Target, a bacterial thioredoxin-like fold domain-containing protein: MEIKVLGPGCPKCHETEKLVREVVAEKGVDARVVKVSDFQEIARMGVFSTPAVAVDGVVKCVGKVPAKAEIAAWING

Starting minibinder, 77 residues: SAYDEAVAKVAQAPPEIQEIAFRATENAREMLRDYLNGDLPPPFADVTRDEIIEQARQNLEIVLTYYEIKRAEAANN

In silico complex, binder last:
Amino acid sequence: MEIKVLGPGCPKCHETEKLVREVVAEKGVDARVVKVSDFQEIARMGVFSTPAVAVDGVVKCVGKVPAKAEIAAWING
Amino acid sequence: SAYDEAVAKVAQAPPEIQEIAFRATENAREMLRDYLNGDLPPPFADVTRDEIIEQARQNLEIVLTYYEIKRAEAANN
């Protein structure tokens, strides 16, 4: 499982990455968390509002800091 | 400033790109309003004005990158 946190380094992007890593650790999921800051990669994914989170290439949210419960739902299910 | 330059470039783009850019900067605009009112929520209480403006600039650059990609694709077709 690969979880991409899309954002070039904004404050909400940092909080989102923190929360994703916390949920992965809390759930014991074997997931690789990757921060994507390249503008071309973000734009090619059709993402314009950051932060965004994609799980195995599927965008789950854009333009918000997701709640831990939301993140848990994406990785469990 | 780099932000002002990005805004100027967006103003030269088609209306659909301008609409995308407006939506893409909504989080930064909301955060700046909260910053000026002293209302930033606890995870972001220490965020500076310059950091918020940089977030807005980065979102505009993602939109401008998307526009460049679309233009390049149109030119090749």

The target site combined loop residues, including C10, F48 and T50, with helical ones, including P11, K12, F39 and R44. The binder covered it with helices 2 and 3 and their connecting loop. All structures and outcomes here were predicted, not measured. Each design was made from the best so far, called the reference.

## Design 1

With I to T at position 20, Q to K at 55 and E to D at 61, the predicted interaction weakened sharply. The original residues had touched target F48, C10 and F39, respectively. The variant could not be placed reliably, leaving the cause unclear.

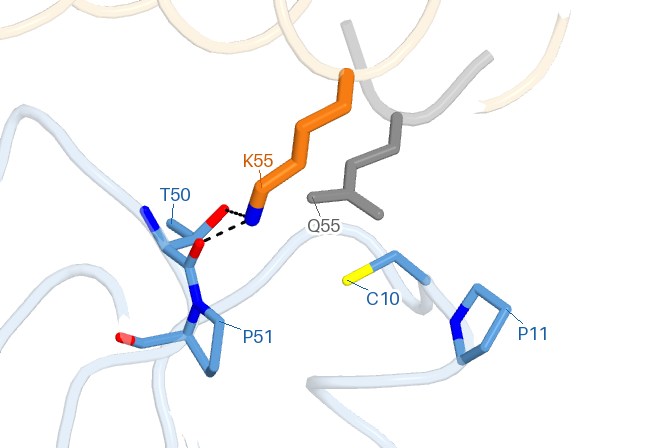
Q to K at position 55 near target C10, P11, T50 and P51, with the old side chain gray, the new orange and the target blue. Throughout, dashed lines are the polar contacts of just the one model drawn; a bond that most other predictions lack is treated as absent in the text.

## Design 2

A to S at position 24 and Q to H at 55 tightened the predicted hold, and both were carried forward. S24 stayed against target F48 and added a backbone hydrogen bond to target S49. H55 kept its contact with target C10 and hydrogen-bonded to target T50. Pairing with this loop's polar groups plausibly helped.

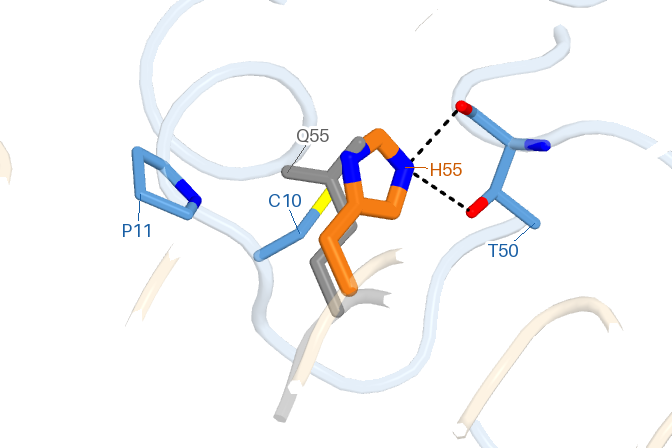
Q to H at position 55 near target C10, P11 and T50.

## Design 3

Given S to A at position 24, R to I at 49 and E to D at 51, the modelled complex was about as stable as before, so the reference stayed. A24 kept the backbone bond to target S49, which apparently needed no serine hydroxyl. Binder position 49 remained outside the interface, while D51 settled against target P11.

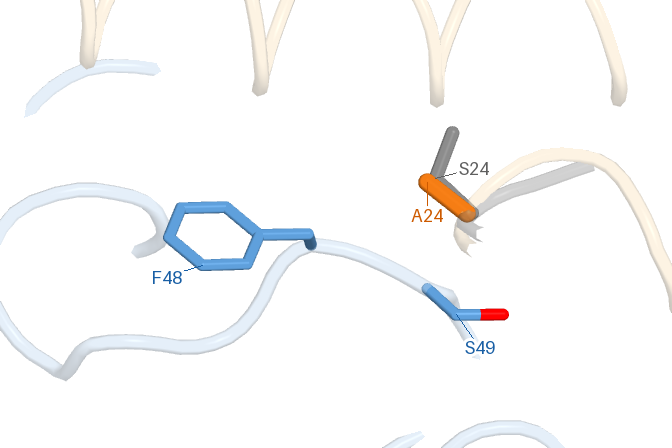
S to A at position 24 near target F48 and S49.

## Design 4

Relative to the reference, E to R at position 19, I to M at 20 and N to G at 27 strengthened the predicted association, and all were kept. R19 made no lasting contact, and flexible M20 took over the contact with target F48. Glycine gave up target G63 and only grazed target K12. These contacts do not explain the gain.

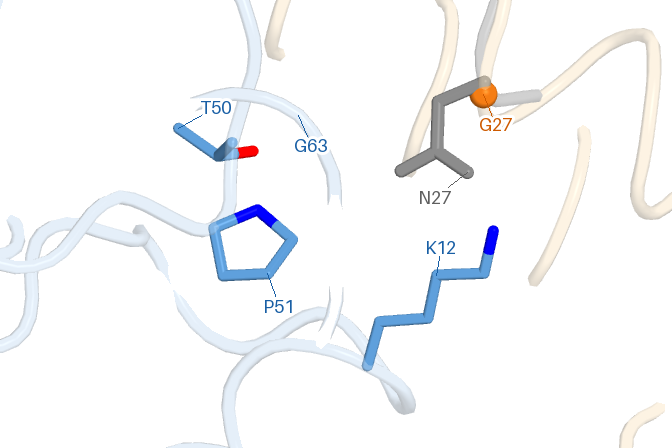
N to G at position 27 near target K12, T50, P51 and G63.

## Design 5

Bearing M to W at position 31, V to W at 47 and N to S at 59, the binder was predicted to bind far less strongly. W31 lost target K12, though W47 reached it. Serine, perhaps too short, lost both of N59's hydrogen bonds to target T50, and binder H55 lost one there too.

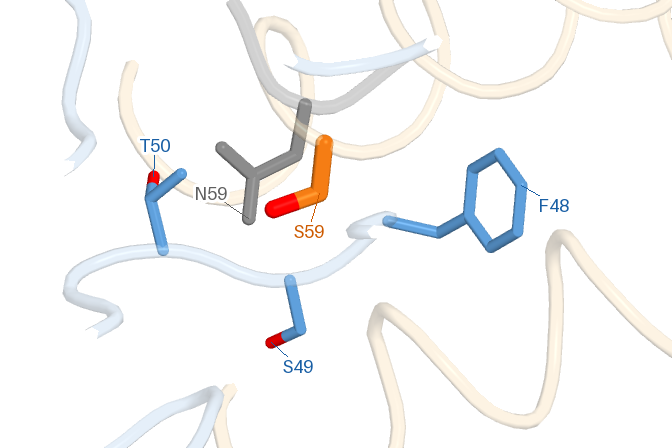
N to S at position 59 near target F48, S49 and T50.

## Design 6

S to A at position 24, E to A at 61 and I to L at 62 were together computed to reduce affinity. Both alanines preserved their contacts. Leucine, branched differently from isoleucine, lost target A43, suggesting a poorer fit. A salt bridge in the reference between binder E73 and target R44 also disappeared.

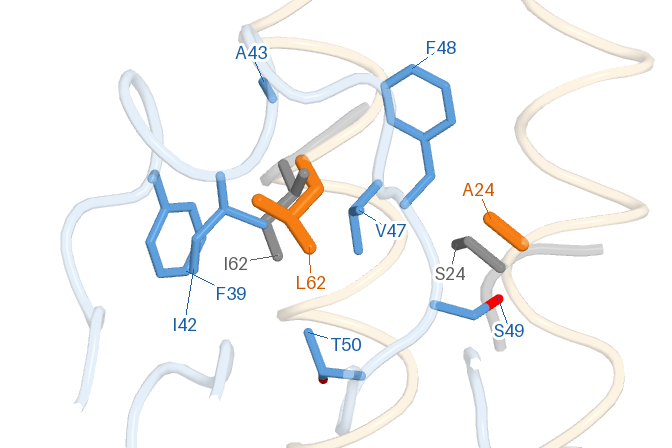
I to L at position 62 and S to A at 24 near target F39, I42, A43, F48 and S49.

## Design 7

Once P to E at position 43, F to Y at 44 and Y to L at 66 were introduced, the predicted interaction weakened. E43 put a negative charge beside target E15, probably repelling it, and Y44 no longer touched that glutamate. L66 lost the aromatic contact with target F48.

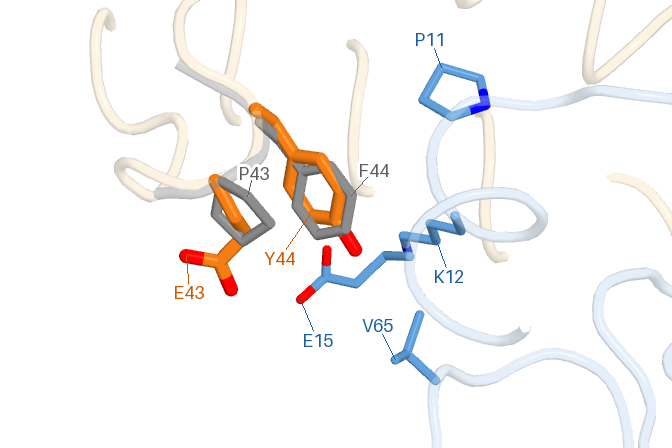
F to Y at position 44 and P to E at 43 near target P11, K12, E15 and V65.

## Design 8

S to A at position 24, G to N at 27 and H to Q at 55 loosened the modelled hold. N27 gained a hydrogen bond to target K12, but binder positions 24, 55 and 59 all lost bonds to target S49 or T50, which may have mattered more.

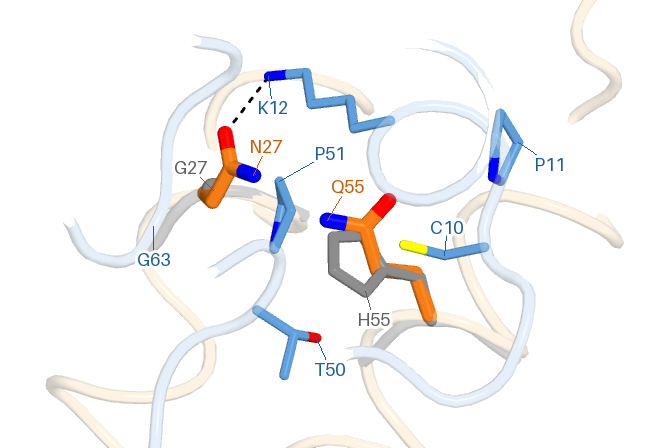
H to Q at position 55 and G to N at 27 near target C10, K12, T50 and G63.

## Design 9

With E to Y at position 51 and Q to W at 58, the predicted complex was much less stable and had no dependable arrangement. E51 had skimmed target P11, and Q58 had rested on target P8 and F39. Two bulky rings may have been hard to accommodate.

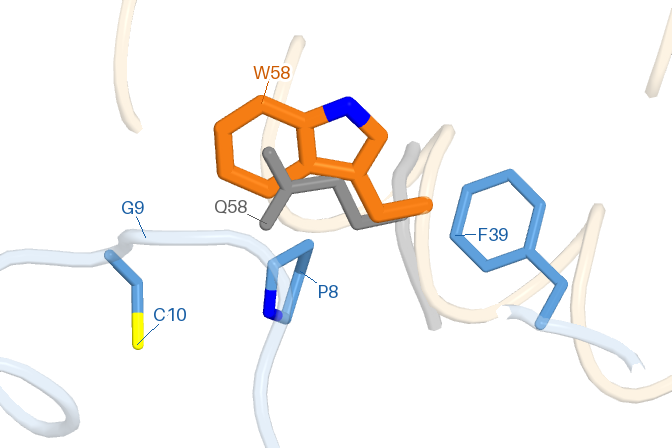
Q to W at position 58 near target P8, G9, C10 and F39.

## Design 10

Compared with the reference, P to Y at position 43 and H to Q at 55 greatly weakened the computed association. Y43 still met target E15, but binder F44 no longer did. Q55 bonded to the backbone of target T50 but missed its side chain. These modest losses hardly explain so large a drop.

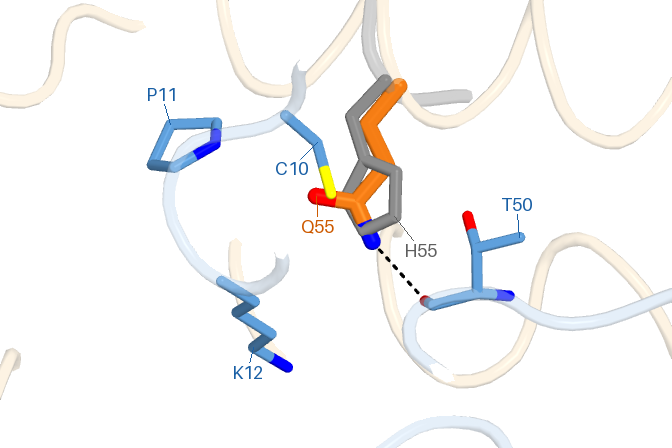
H to Q at position 55 near target C10, P11, K12 and T50.

## Design 11

Carrying S to D at position 24, I to F at 62 and E to A at 73, the binder was expected to bind far more weakly. No reliable placement emerged. Plausibly, aspartate brought charge beside nonpolar target F48 and phenylalanine crowded I62's niche, while alanine could not form E73's salt bridge to target R44.

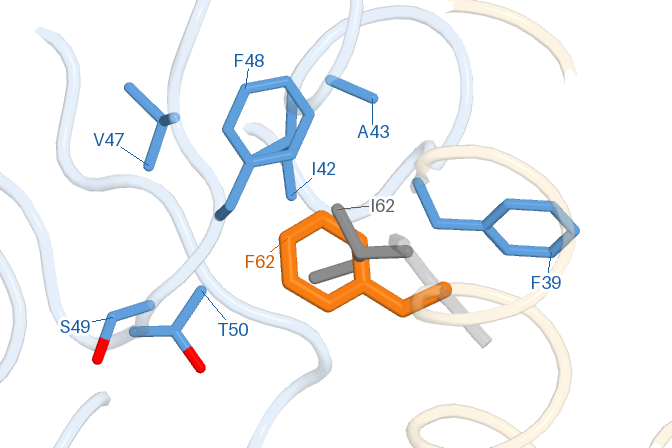
I to F at position 62 near target F39, I42, A43 and F48.

## Design 12

E to R at position 30, H to E at 55 and L to M at 60 were predicted to enhance affinity, giving a new reference. E55 stayed on target C10 and traded hydrogen bonds with target T50 for a salt bridge with target K12. That charge pairing may have helped, as R30 and M60 made no lasting contact, but it was not tested alone. Binder E51 also closed on target P11.

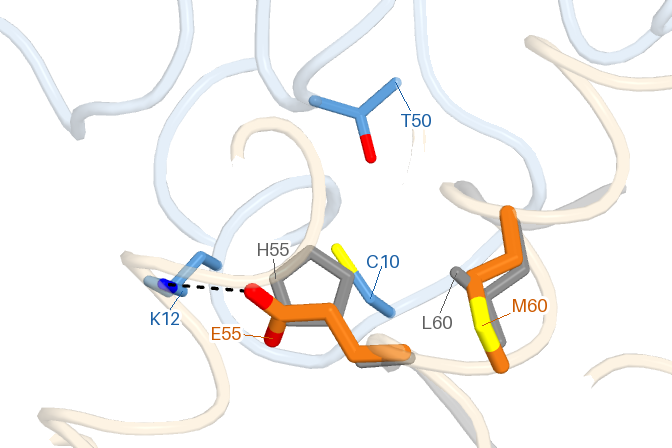
H to E at position 55 and L to M at 60, with target C10, K12 and T50.

## Design 13

After F to N at position 44 and I to E at 62, the predicted interaction weakened drastically, leaving no trustworthy pose. F44 had covered target P11, K12 and E15, while I62 had nestled among target F39, I42, A43 and F48. Polar replacements probably undid both hydrophobic anchors.

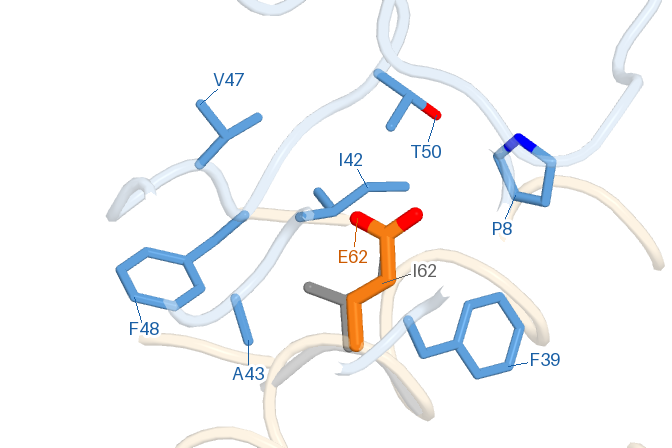
I to E at position 62, laid onto the earlier design's pose, near target F39, I42, A43 and F48.

## Design 14

K to R at position 9 and E to D at 51 left the computed hold about as it was, and neither was kept. Binder position 9, in helix 1, stayed out of the interface. The shorter D51 nearly lost target P11, suggesting that this contact mattered little.

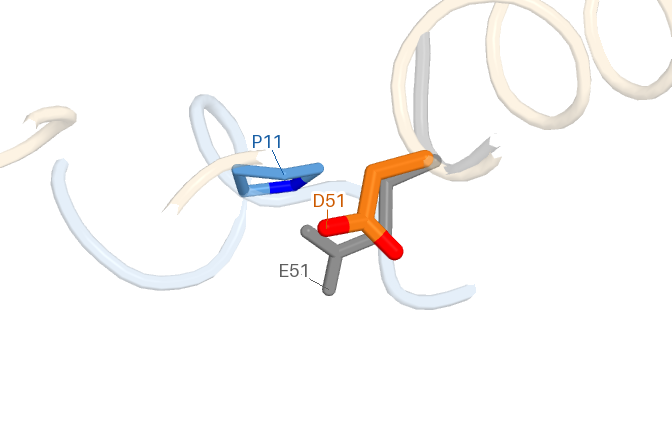
E to D at position 51 near target P11.

## Design 15

When the binder acquired A to Q at position 28, F to M at 44 and Q to W at 58, the modelled complex became far less stable. Q28 only brushed the target, while W58 added target G9 and C10. However, M44 retained only target K12, and its loop neighbours also lost target P11 and E15, possibly outweighing tryptophan's wider reach.

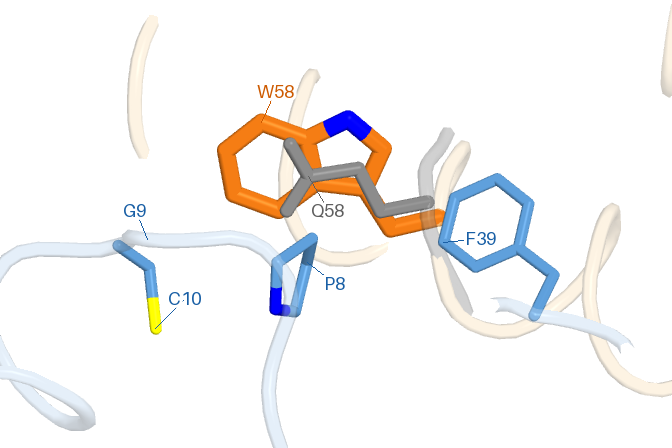
Q to W at position 58 near target P8, G9, C10 and F39.

## Design 16

Against the reference, A to D at position 28, T to L at 65 and I to D at 69 severely weakened the predicted association. The contacts do not show why: L65 kept target F39 and Q40, while D28 and D69 formed salt bridges to target K12 and R44. Stripping water from the new charges may have cost more than pairing repaid.

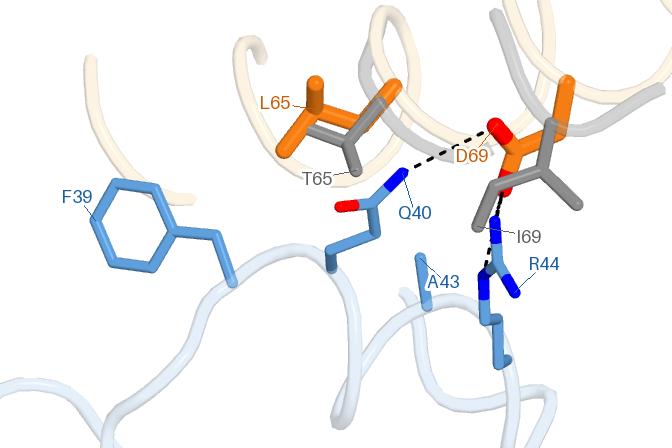
T to L at position 65 and I to D at 69 near target F39, Q40, A43 and R44.

## Design 17

Bearing A to D at position 2, N to Q at 37 and E to S at 61, the binder was predicted to bind more strongly and became the reference. D2 and Q37 lay outside the interface, and the small, uncharged S61 touched target F39 as glutamate had. The contacts leave this gain unexplained.

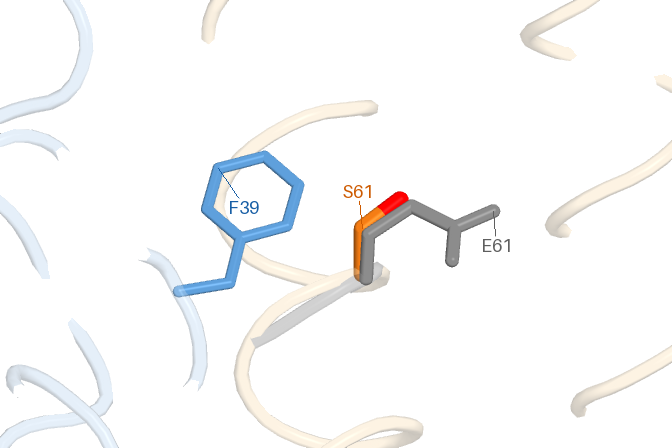
E to S at position 61 near target F39.

## Design 18

P to A at position 43, F to W at 44 and E to D at 73 lowered the computed affinity. W44 kept phenylalanine's contacts and added target V65. However, A43 and D73 lost faint contacts with target E15 and R44, and binder E55 left target C10, perhaps reflecting a shifted fit.

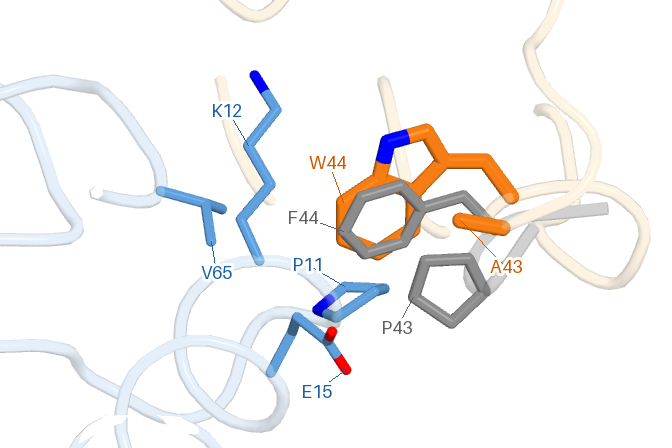
F to W at position 44 and P to A at 43 near target P11, K12, E15 and V65.

## Design 19

Once F to I at position 44, E to D at 55 and Y to W at 66 were introduced, the predicted interaction weakened greatly. I44 lost nearly all of phenylalanine's packing, a plausible cause. The shorter D55 kept the bridge to target K12 but lost target C10, while W66 added target A43.

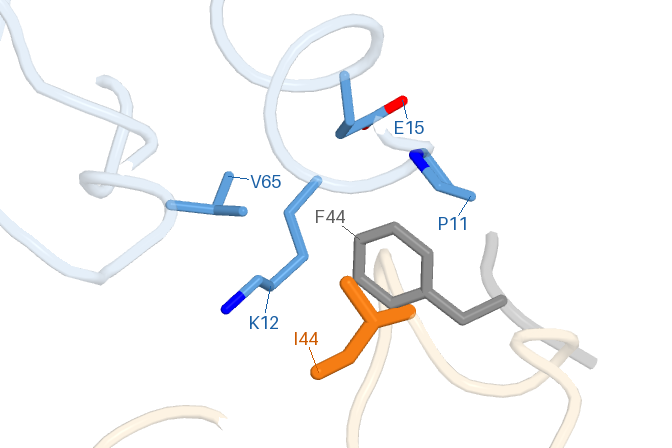
F to I at position 44 near target P11, K12, E15 and V65.

## What the predictions favored

Design 17 was the best overall, with far better predicted binding than the start: SDYDEAVAKVAQAPPEIQRMAFRSTEGARRMLRDYLQGDLPPPFADVTRDEIIEEARQNMSIVLTYYEIKRAEAANN

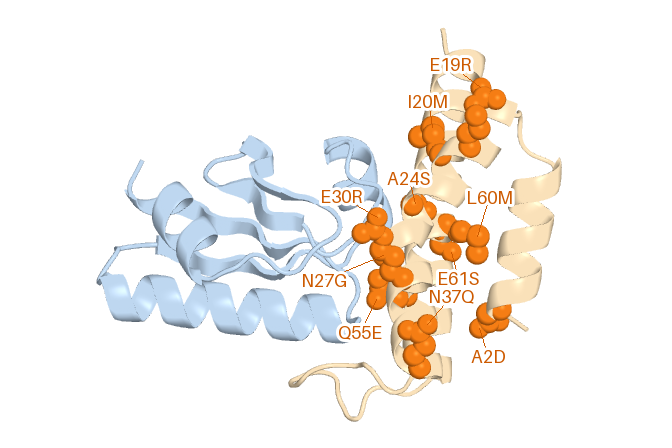
The final complex, with the target pale blue, the binder pale orange and side chains that differ from the start as orange spheres.

Because substitutions came in groups, preferences at single positions are inferences. The predictions favored two hydrophobic anchors on the binder: isoleucine at 62, among target F39, I42, A43 and F48, and phenylalanine at 44, over target P11, K12 and E15. Every design replacing either fared worse. Binder M20, S24, V63 and Y66 surrounded target F48, and I69 lay against target R44.

The favored polar residues on the binder were N59, hydrogen-bonding to target T50, and E55, long enough to reach both target C10 and K12. Small residues suited binder positions 24, 27 and 61. The predictions disfavored designs with tryptophan at 58, an acid facing target E15, or acids replacing nonpolar residues at the interface, even where new salt bridges formed.